Student: The target is a head-tail connector protein from Clostridium perfringens, possibly one domain of it: MKINEVDINYLKQYLIIDEDDDDTLLSIILEAGKAYIENFTGQNFSYLNSKPDITIALLSLCTDLYENREFTVKDNNTNKIVNTILNMHKIDNLG

The starting binder is a nanobody, numbered sequentially along its chain: QVQLVESGGGLVQPGRSLRLSCAASGYDGGIILWAWYRQAPGKQRELVASITIRGTTYYADSVKGRFTISRDNGKNTVYLQMNSLKPEDTAVYYCNVNLGEYWGQGTQVTVSS

The two are predicted to dock like this:
Amino acid sequence: MKINEVDINYLKQYLIIDEDDDDTLLSIILEAGKAYIENFTGQNFSYLNSKPDITIALLSLCTDLYENREFTVKDNNTNKIVNTILNMHKIDNLG
Amino acid sequence: QVQLVESGGGLVQPGRSLRLSCAASGYDGGIILWAWYRQAPGKQRELVASITIRGTTYYADSVKGRFTISRDNGKNTVYLQMNSLKPEDTAVYYCNVNLGEYWGQGTQVTVSS
Repeated sequence: MKINEVDINYLKQYLIIDEDDDDTLLSIILEAGKAYIENFTGQNFSYLNSKPDITIALLSLCTDLYENREFTVKDNNTNKIVNTILNMHKIDNLG
Repeated sequence: QVQLVESGGGLVQPGRSLRLSCAASGYDGGIILWAWYRQAPGKQRELVASITIRGTTYYADSVKGRFTISRDNGKNTVYLQMNSLKPEDTAVYYCNVNLGEYWGQGTQVTVSS
């Protein structure tokens, strides 16, 4: 699954959401997650779209934003998994 | 301890402008999304505008073209420039980070003749 294939319909299936009430919020969350990954890694969309583990990071990040709204959660396992994947793709680590 | 402090509200006449500011402190995680919400008396809180870490913005239809959200990455601060204000913009305005449950005290915006 590539990140360009993740739209709000896919995200709703992933999060088990049956209604349309949150469609605007989900669109915002998806764009925020993509922006965060681009900023963190420094990579362009073409590179990121070719990496399946980046898709896992995007879905994990969107899940965290949607379901876990407590900003005091510092040791969230989702954040650790996301950070591990994103660090592997940081532009500084591409020799 | 995360704190969000809004400022810049006030009483203004229709057609005038205000600029709101929100400073975040104590947040240990990455800031992924800034948002401004507003709540008028007796109404539910509504999303007004949001901005991502890369600058991608969203605006509610009721404020599109009149309000501009921006951020200063170096200061952990988000702004809302509100132009051409209308009486229906009267509300307490709250900033929010990462859709978290903490909100600042809010800043009152009142648009009245």

Where is the site?

Tutor: It covers the target's helical stretches from Thr24 to Asn39 and Leu61 to Glu70, plus loop residues Phe71, Val73 and Lys74. All structures and binding outcomes here are computer predictions, not measurements. Each step changes the best nanobody so far, called the template, and is compared with it. The starting design has no reliable pose on the target.

Student: Tell me if changing tyrosine 27 and leucine 33, both to phenylalanine, compromises binding.

Tutor: Yes, predicted binding is compromised. Both lie in CDR1, the first binding loop, where one change removes a hydroxyl and the other adds bulk. With no dependable pose before or after, contacts cannot explain the loss, and neither change can be singled out.

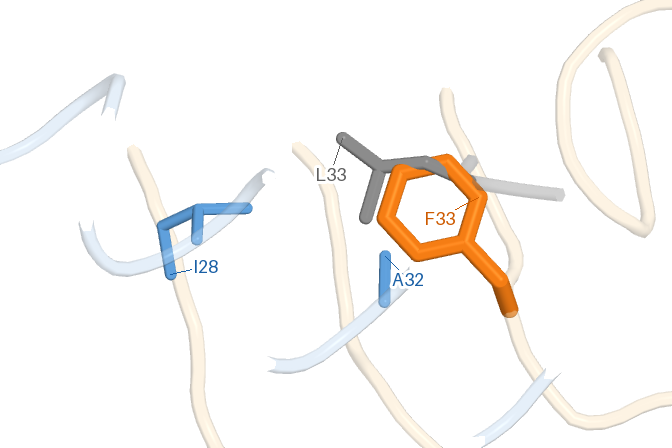
Leucine 33 to phenylalanine near target Ile28 and Ala32, with the old side chain gray, the new one orange and target residues blue. Here and below, any dashes link polar atoms that lie close in one sampled model; the description keeps to bonds found in a majority of the models.

Student: Categorise isoleucine 32 to tyrosine with asparagine 98 to glutamate: affinity-enhancing, affinity-reducing or affinity-neutral.

Tutor: Affinity-reducing, by prediction. CDR1 gains an aromatic ring and CDR3 a negative charge, but the placement remains uncertain and either could be responsible. The starting design stays the template.

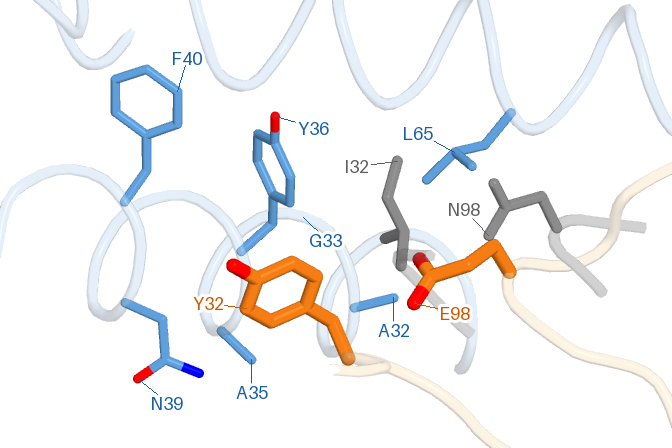
Isoleucine 32 to tyrosine and asparagine 98 to glutamate, with target residues including Ala32, Tyr36, Asn39 and Leu65.

Student: True or false: isoleucine 32 to methionine strengthens binding.

Tutor: True, predicted binding improves greatly. A credible pose emerges, with Met32 resting against the target's Tyr36, Leu61 and Leu65. Isoleucine branches close to the backbone, whereas methionine is unbranched and flexible, so it plausibly reaches this hydrophobic patch more easily. This design becomes the template.

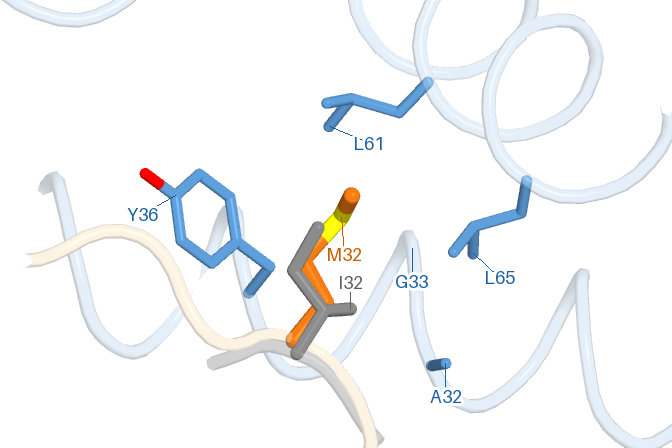
Isoleucine 32 to methionine, with target residues including Tyr36, Leu61 and Leu65.

Student: Can isoleucine 53 to phenylalanine be regarded as beneficial for engaging the target?

Tutor: No, it is predicted to be highly detrimental. In the template, Ile53 of CDR2 lies against the target's Ala35 and Asn39; with phenylalanine, no reliable pose remains. A compact side chain suits this close approach to a helix, and the rigid ring may simply not fit.

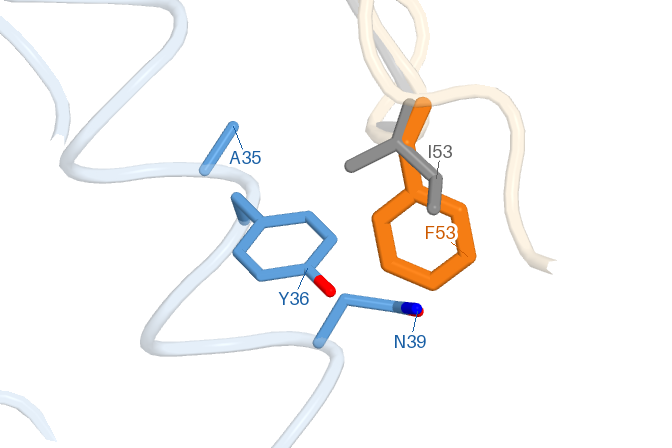
Isoleucine 53 to phenylalanine, laid onto the earlier design's pose, with target Ala35, Tyr36 and Asn39.

Student: Does arginine 54 to serine compromise binding?

Tutor: No, predicted binding is about the same. Arg54 in CDR2 touches the target's Ala35 and Glu38, forming a salt bridge with the latter. Serine keeps only the Ala35 contact, while the binder's Glu101 picks up target Phe71. That may compensate, or the salt bridge may be worth little, as is common when water competes for the charges. The template keeps arginine.

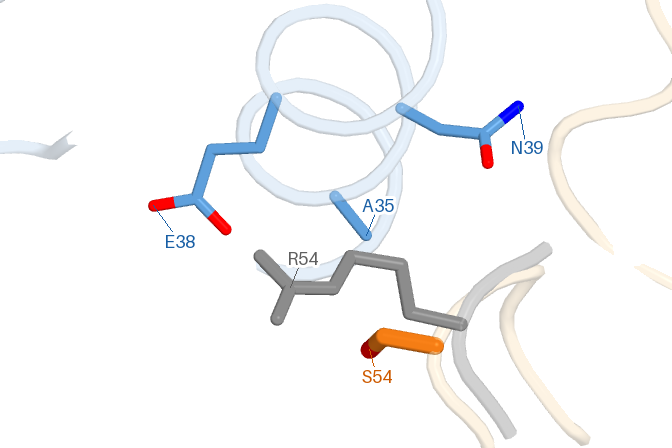
Arginine 54 to serine, with target Ala35, Glu38 and Asn39.

Student: How would you categorise isoleucine 53 to proline?

Tutor: Strongly affinity-reducing, in the prediction. The packing against target Ala35 and Asn39 gives way to an uncertain placement. Proline reaches less far and constrains the backbone. Since phenylalanine also fares badly, this position probably needs a particular shape as well as a nonpolar side chain.

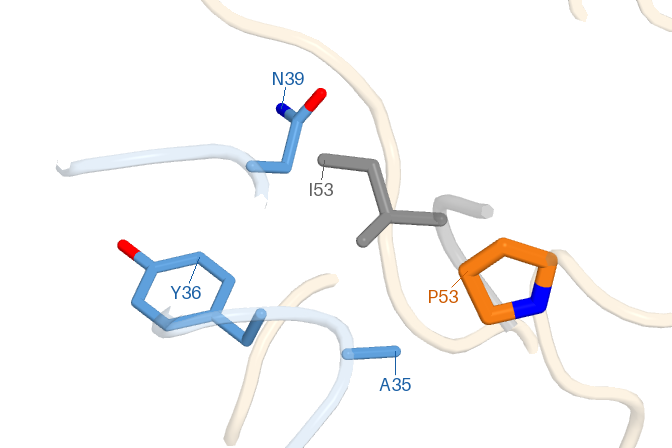
Isoleucine 53 to proline, with target Ala35, Tyr36 and Asn39.

Student: True or false: serine 50 to alanine strengthens binding.

Tutor: False; predicted binding gets much weaker. Ser50 in CDR2 only grazes the target's Ile28, yet without its hydroxyl the model no longer settles on a pose. So light a contact does not explain the size of the effect. The hydroxyl might help organise the nanobody's own surface.

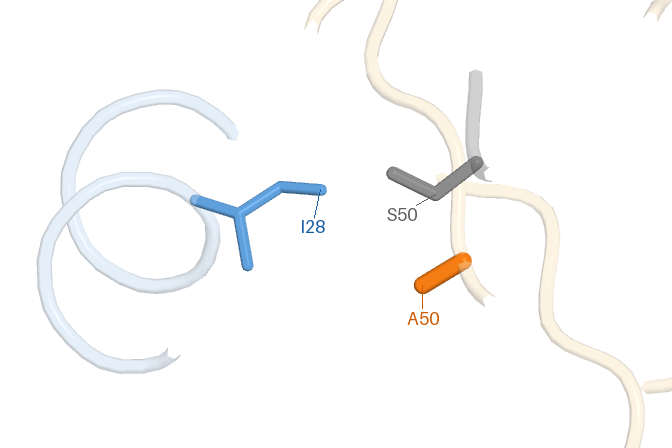
Serine 50 to alanine, with target Ile28.

Student: Is glycine 29 to tyrosine beneficial?

Tutor: No, it is predicted to be inconsequential. Gly29 in CDR1 has no lasting contact with the target, whereas tyrosine leans on target Phe71. The pose shifts, and the binder's Met32 reaches Phe71 too, but its Asn98 loses a backbone hydrogen bond to target Asn68. The gains and the loss may cancel, and glycine stays.

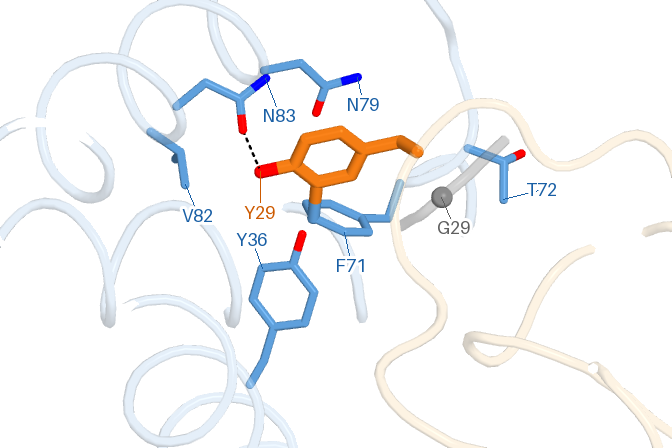
Glycine 29 to tyrosine, with target residues including Tyr36, Phe71 and Thr72.

Student: Tell me if threonine 56 to leucine compromises binding.

Tutor: Yes, binding is expected to suffer. Thr56 in CDR2 sits against the target's Glu31, while leucine meets target Ser27 and Ile28 in a different pose. A small polar residue may be a better neighbour for glutamate, though with the whole binder repositioned, a local explanation is tentative.

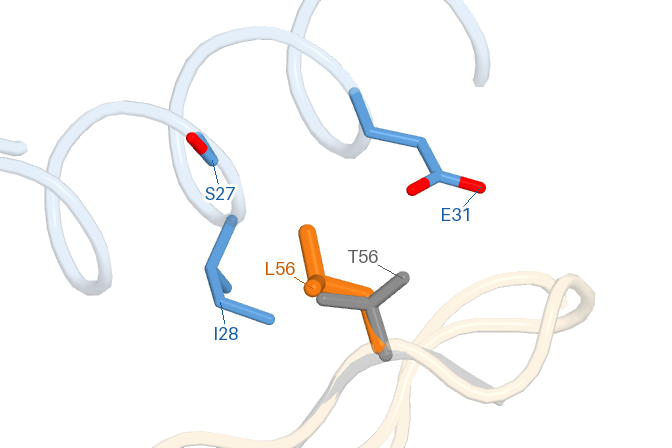
Threonine 56 to leucine, with the old binder laid onto the new pose and target Ser27, Ile28 and Glu31.

Student: Which category fits methionine 32 to tryptophan?

Tutor: Affinity-neutral, as modelled. Tryptophan keeps target Tyr36 but trades Leu61 and Leu65 for Ala32, Ala35 and Asn39. As the pose shifts, the binder's Tyr37 meets target Glu70 and hydrogen bonds to the backbone of Glu70 and Phe71. Meanwhile, binder Leu33 and Thr52 lose target Ala32, and binder Ile53 loses Ala35. The large ring seems to be accommodated by rearrangement, without net gain, so methionine stays.

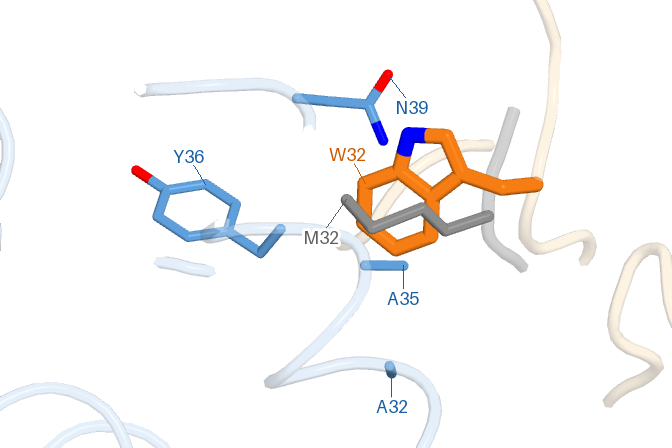
Methionine 32 to tryptophan, with the old binder laid onto the new pose and target Ala32, Ala35, Tyr36 and Asn39.

Student: True or false: serine 50 to isoleucine strengthens binding.

Tutor: False; computed binding falls sharply. Serine's glancing contact with target Ile28 does not turn into hydrophobic packing, and there is no longer a trustworthy pose. Crowding could contribute, but little alanine also does poorly, so the missing hydroxyl is the likelier common cause.

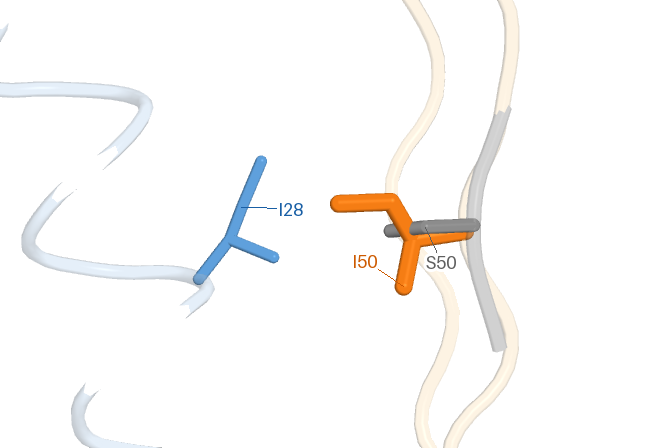
Serine 50 to isoleucine, laid onto the earlier design's pose, with target Ile28.

Student: Can glutamate 101 to glutamine be regarded as beneficial?

Tutor: No, the prediction is that it is detrimental. Glu101 in CDR3 brushes the target's Asn68, while glutamine makes no consistent contact. The binder's Thr52 also loses target Ala32, and its Asn98 loses both packing on target Leu65 and the backbone hydrogen bond to Asn68. The interface appears to loosen well beyond the changed residue.

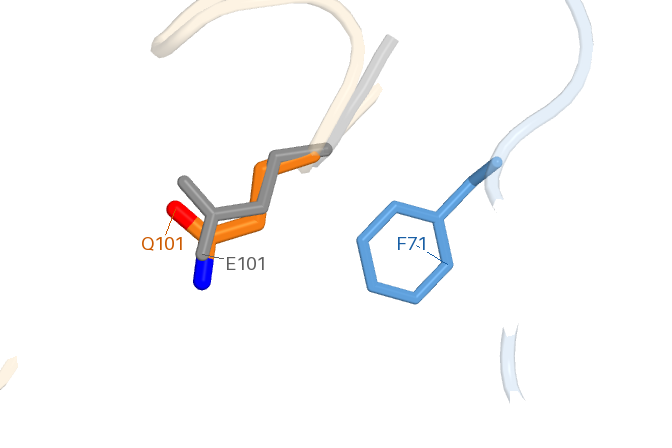
Glutamate 101 to glutamine, with the old binder laid onto the new pose and target Phe71.

Student: Does glutamate 101 to lysine compromise binding?

Tutor: It doesn't; it strengthens predicted binding. Lysine skims target Asn68 just as glutamate does, and the binder's Asn98 even loses its backbone hydrogen bond to that residue, so contacts do not account for the gain. A positive charge may suit this acidic target, which has Glu70 nearby. Judging by glutamine, merely removing the negative charge is not enough. Lys101 joins Met32 in the template.

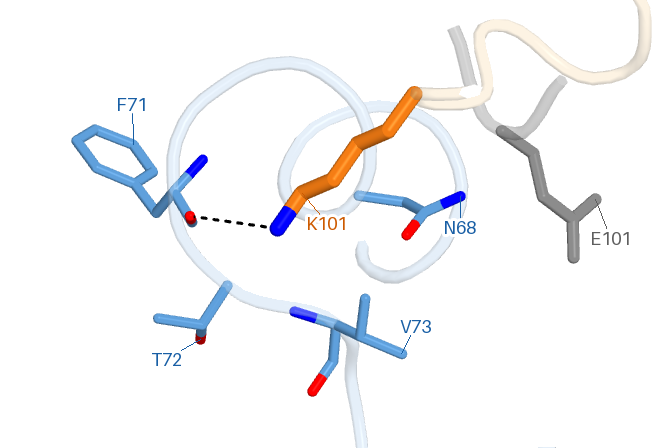
Glutamate 101 to lysine, with the old binder laid onto the new pose and target Asn68, Phe71, Thr72 and Val73.

Student: Categorise glycine 30 to aspartate together with glycine 100 to threonine.

Tutor: Strongly affinity-enhancing, according to the model. In CDR1, Gly30 hardly reaches the target's Tyr36, whereas aspartate packs against it and forms a hydrogen bond, a natural pairing of carboxylate and tyrosine. In CDR3, Gly100 has no stable contact, whereas threonine rests on target Val73. The binder's Ile53 also gains Tyr36. Replacing glycines may stiffen both loops, but the credit cannot be divided between the changes. Both enter the template.

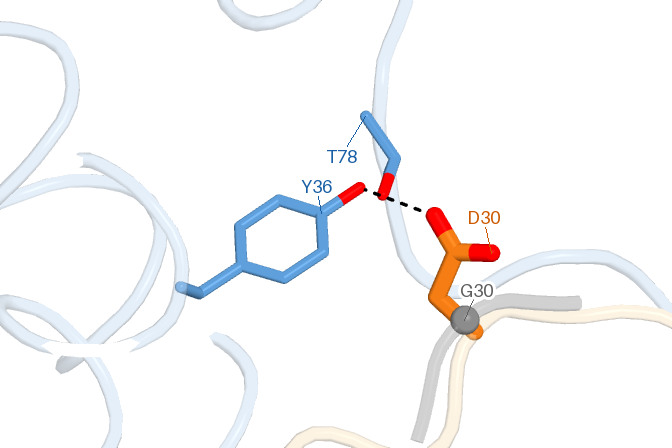
Glycine 30 to aspartate, with target Tyr36 and Thr78.

Student: True or false: tyrosine 58 to leucine strengthens binding.

Tutor: False; binding is predicted to be far weaker. Tyr58 in CDR2 covers the target's Thr24 and Ile28, while leucine loses Thr24 and only just reaches Ile28. The broad ring probably spans these neighbouring helical turns in a way the shorter side chain cannot.

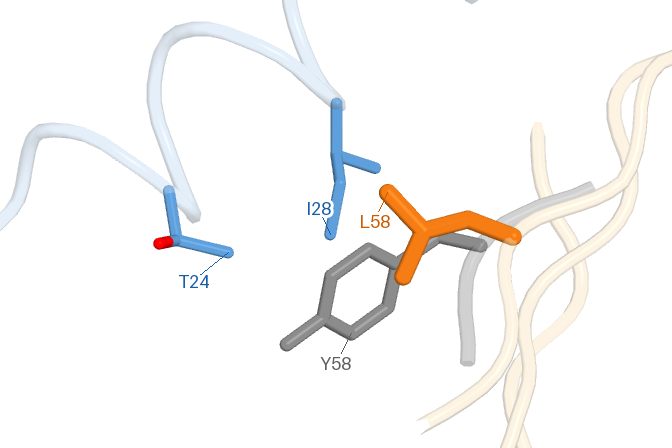
Tyrosine 58 to leucine, with target Thr24 and Ile28.

Student: On the present template, can serine 50 to alanine be regarded as beneficial?

Tutor: No, it is again detrimental in the prediction, though less severely. This time a pose survives, and alanine grazes target Ile28 as serine does. The improved interface may cushion the loss, but contacts still do not reveal why serine is preferred.

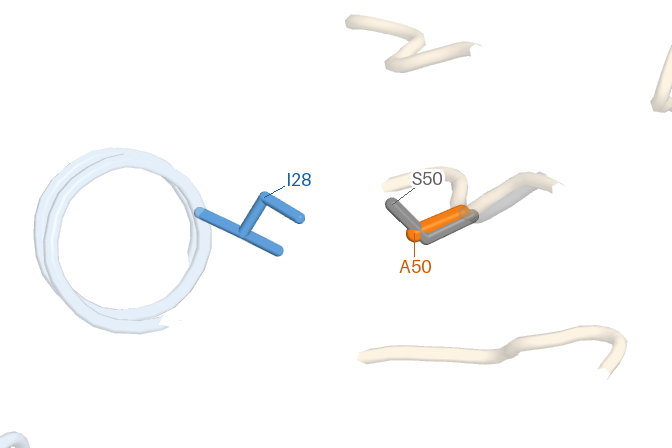
Serine 50 to alanine, with target Ile28.

Student: Which design is best overall?

Tutor: The one carrying Asp30, Met32, Thr100 and Lys101. It has a confidently modelled interface and far better predicted binding than the start: QVQLVESGGGLVQPGRSLRLSCAASGYDGDIMLWAWYRQAPGKQRELVASITIRGTTYYADSVKGRFTISRDNGKNTVYLQMNSLKPEDTAVYYCNVNLTKYWGQGTQVTVSS

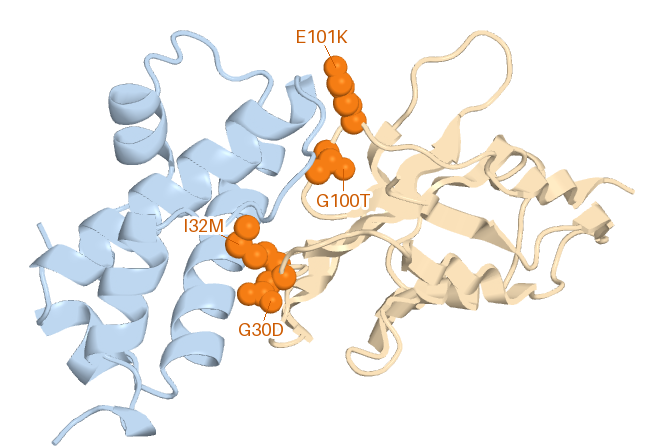
The whole final complex, with the target pale blue, the binder pale orange and side chains that differ from the start as orange spheres.

Student: So what does this target want from a binder?

Tutor: The predictions favor close coverage of its helices. In CDR1, that means flexible, hydrophobic Met32 against target Tyr36, Leu61 and Leu65, with Asp30 hydrogen bonding to Tyr36 and Leu33 on target Ile28 and Ala32. In CDR2, they favor compact, branched Ile53 against target Ala35, Tyr36 and Asn39, aromatic Tyr58 over target Thr24 and Ile28, and small hydroxyl-bearing residues at 50 and 56. Arg54 pairs with target Glu38 but appears replaceable.

In CDR3, Leu99 contacts target Leu25, Ile29 and Arg69, with a backbone-to-backbone hydrogen bond to Arg69, although no step tests it. Thr100 and Tyr102 meet target Val73, and positively charged Lys101 lies against target Glu70 and Phe71. Thr100 and Asp30 are supported only as a pair.

The predictions argue against phenylalanine or proline at binder position 53, alanine or isoleucine at 50, leucine at 56 or 58, and glutamine at 101. Large rings at 29 or 32 can rearrange the contacts without improving predicted binding, so they favor a good fit over added bulk.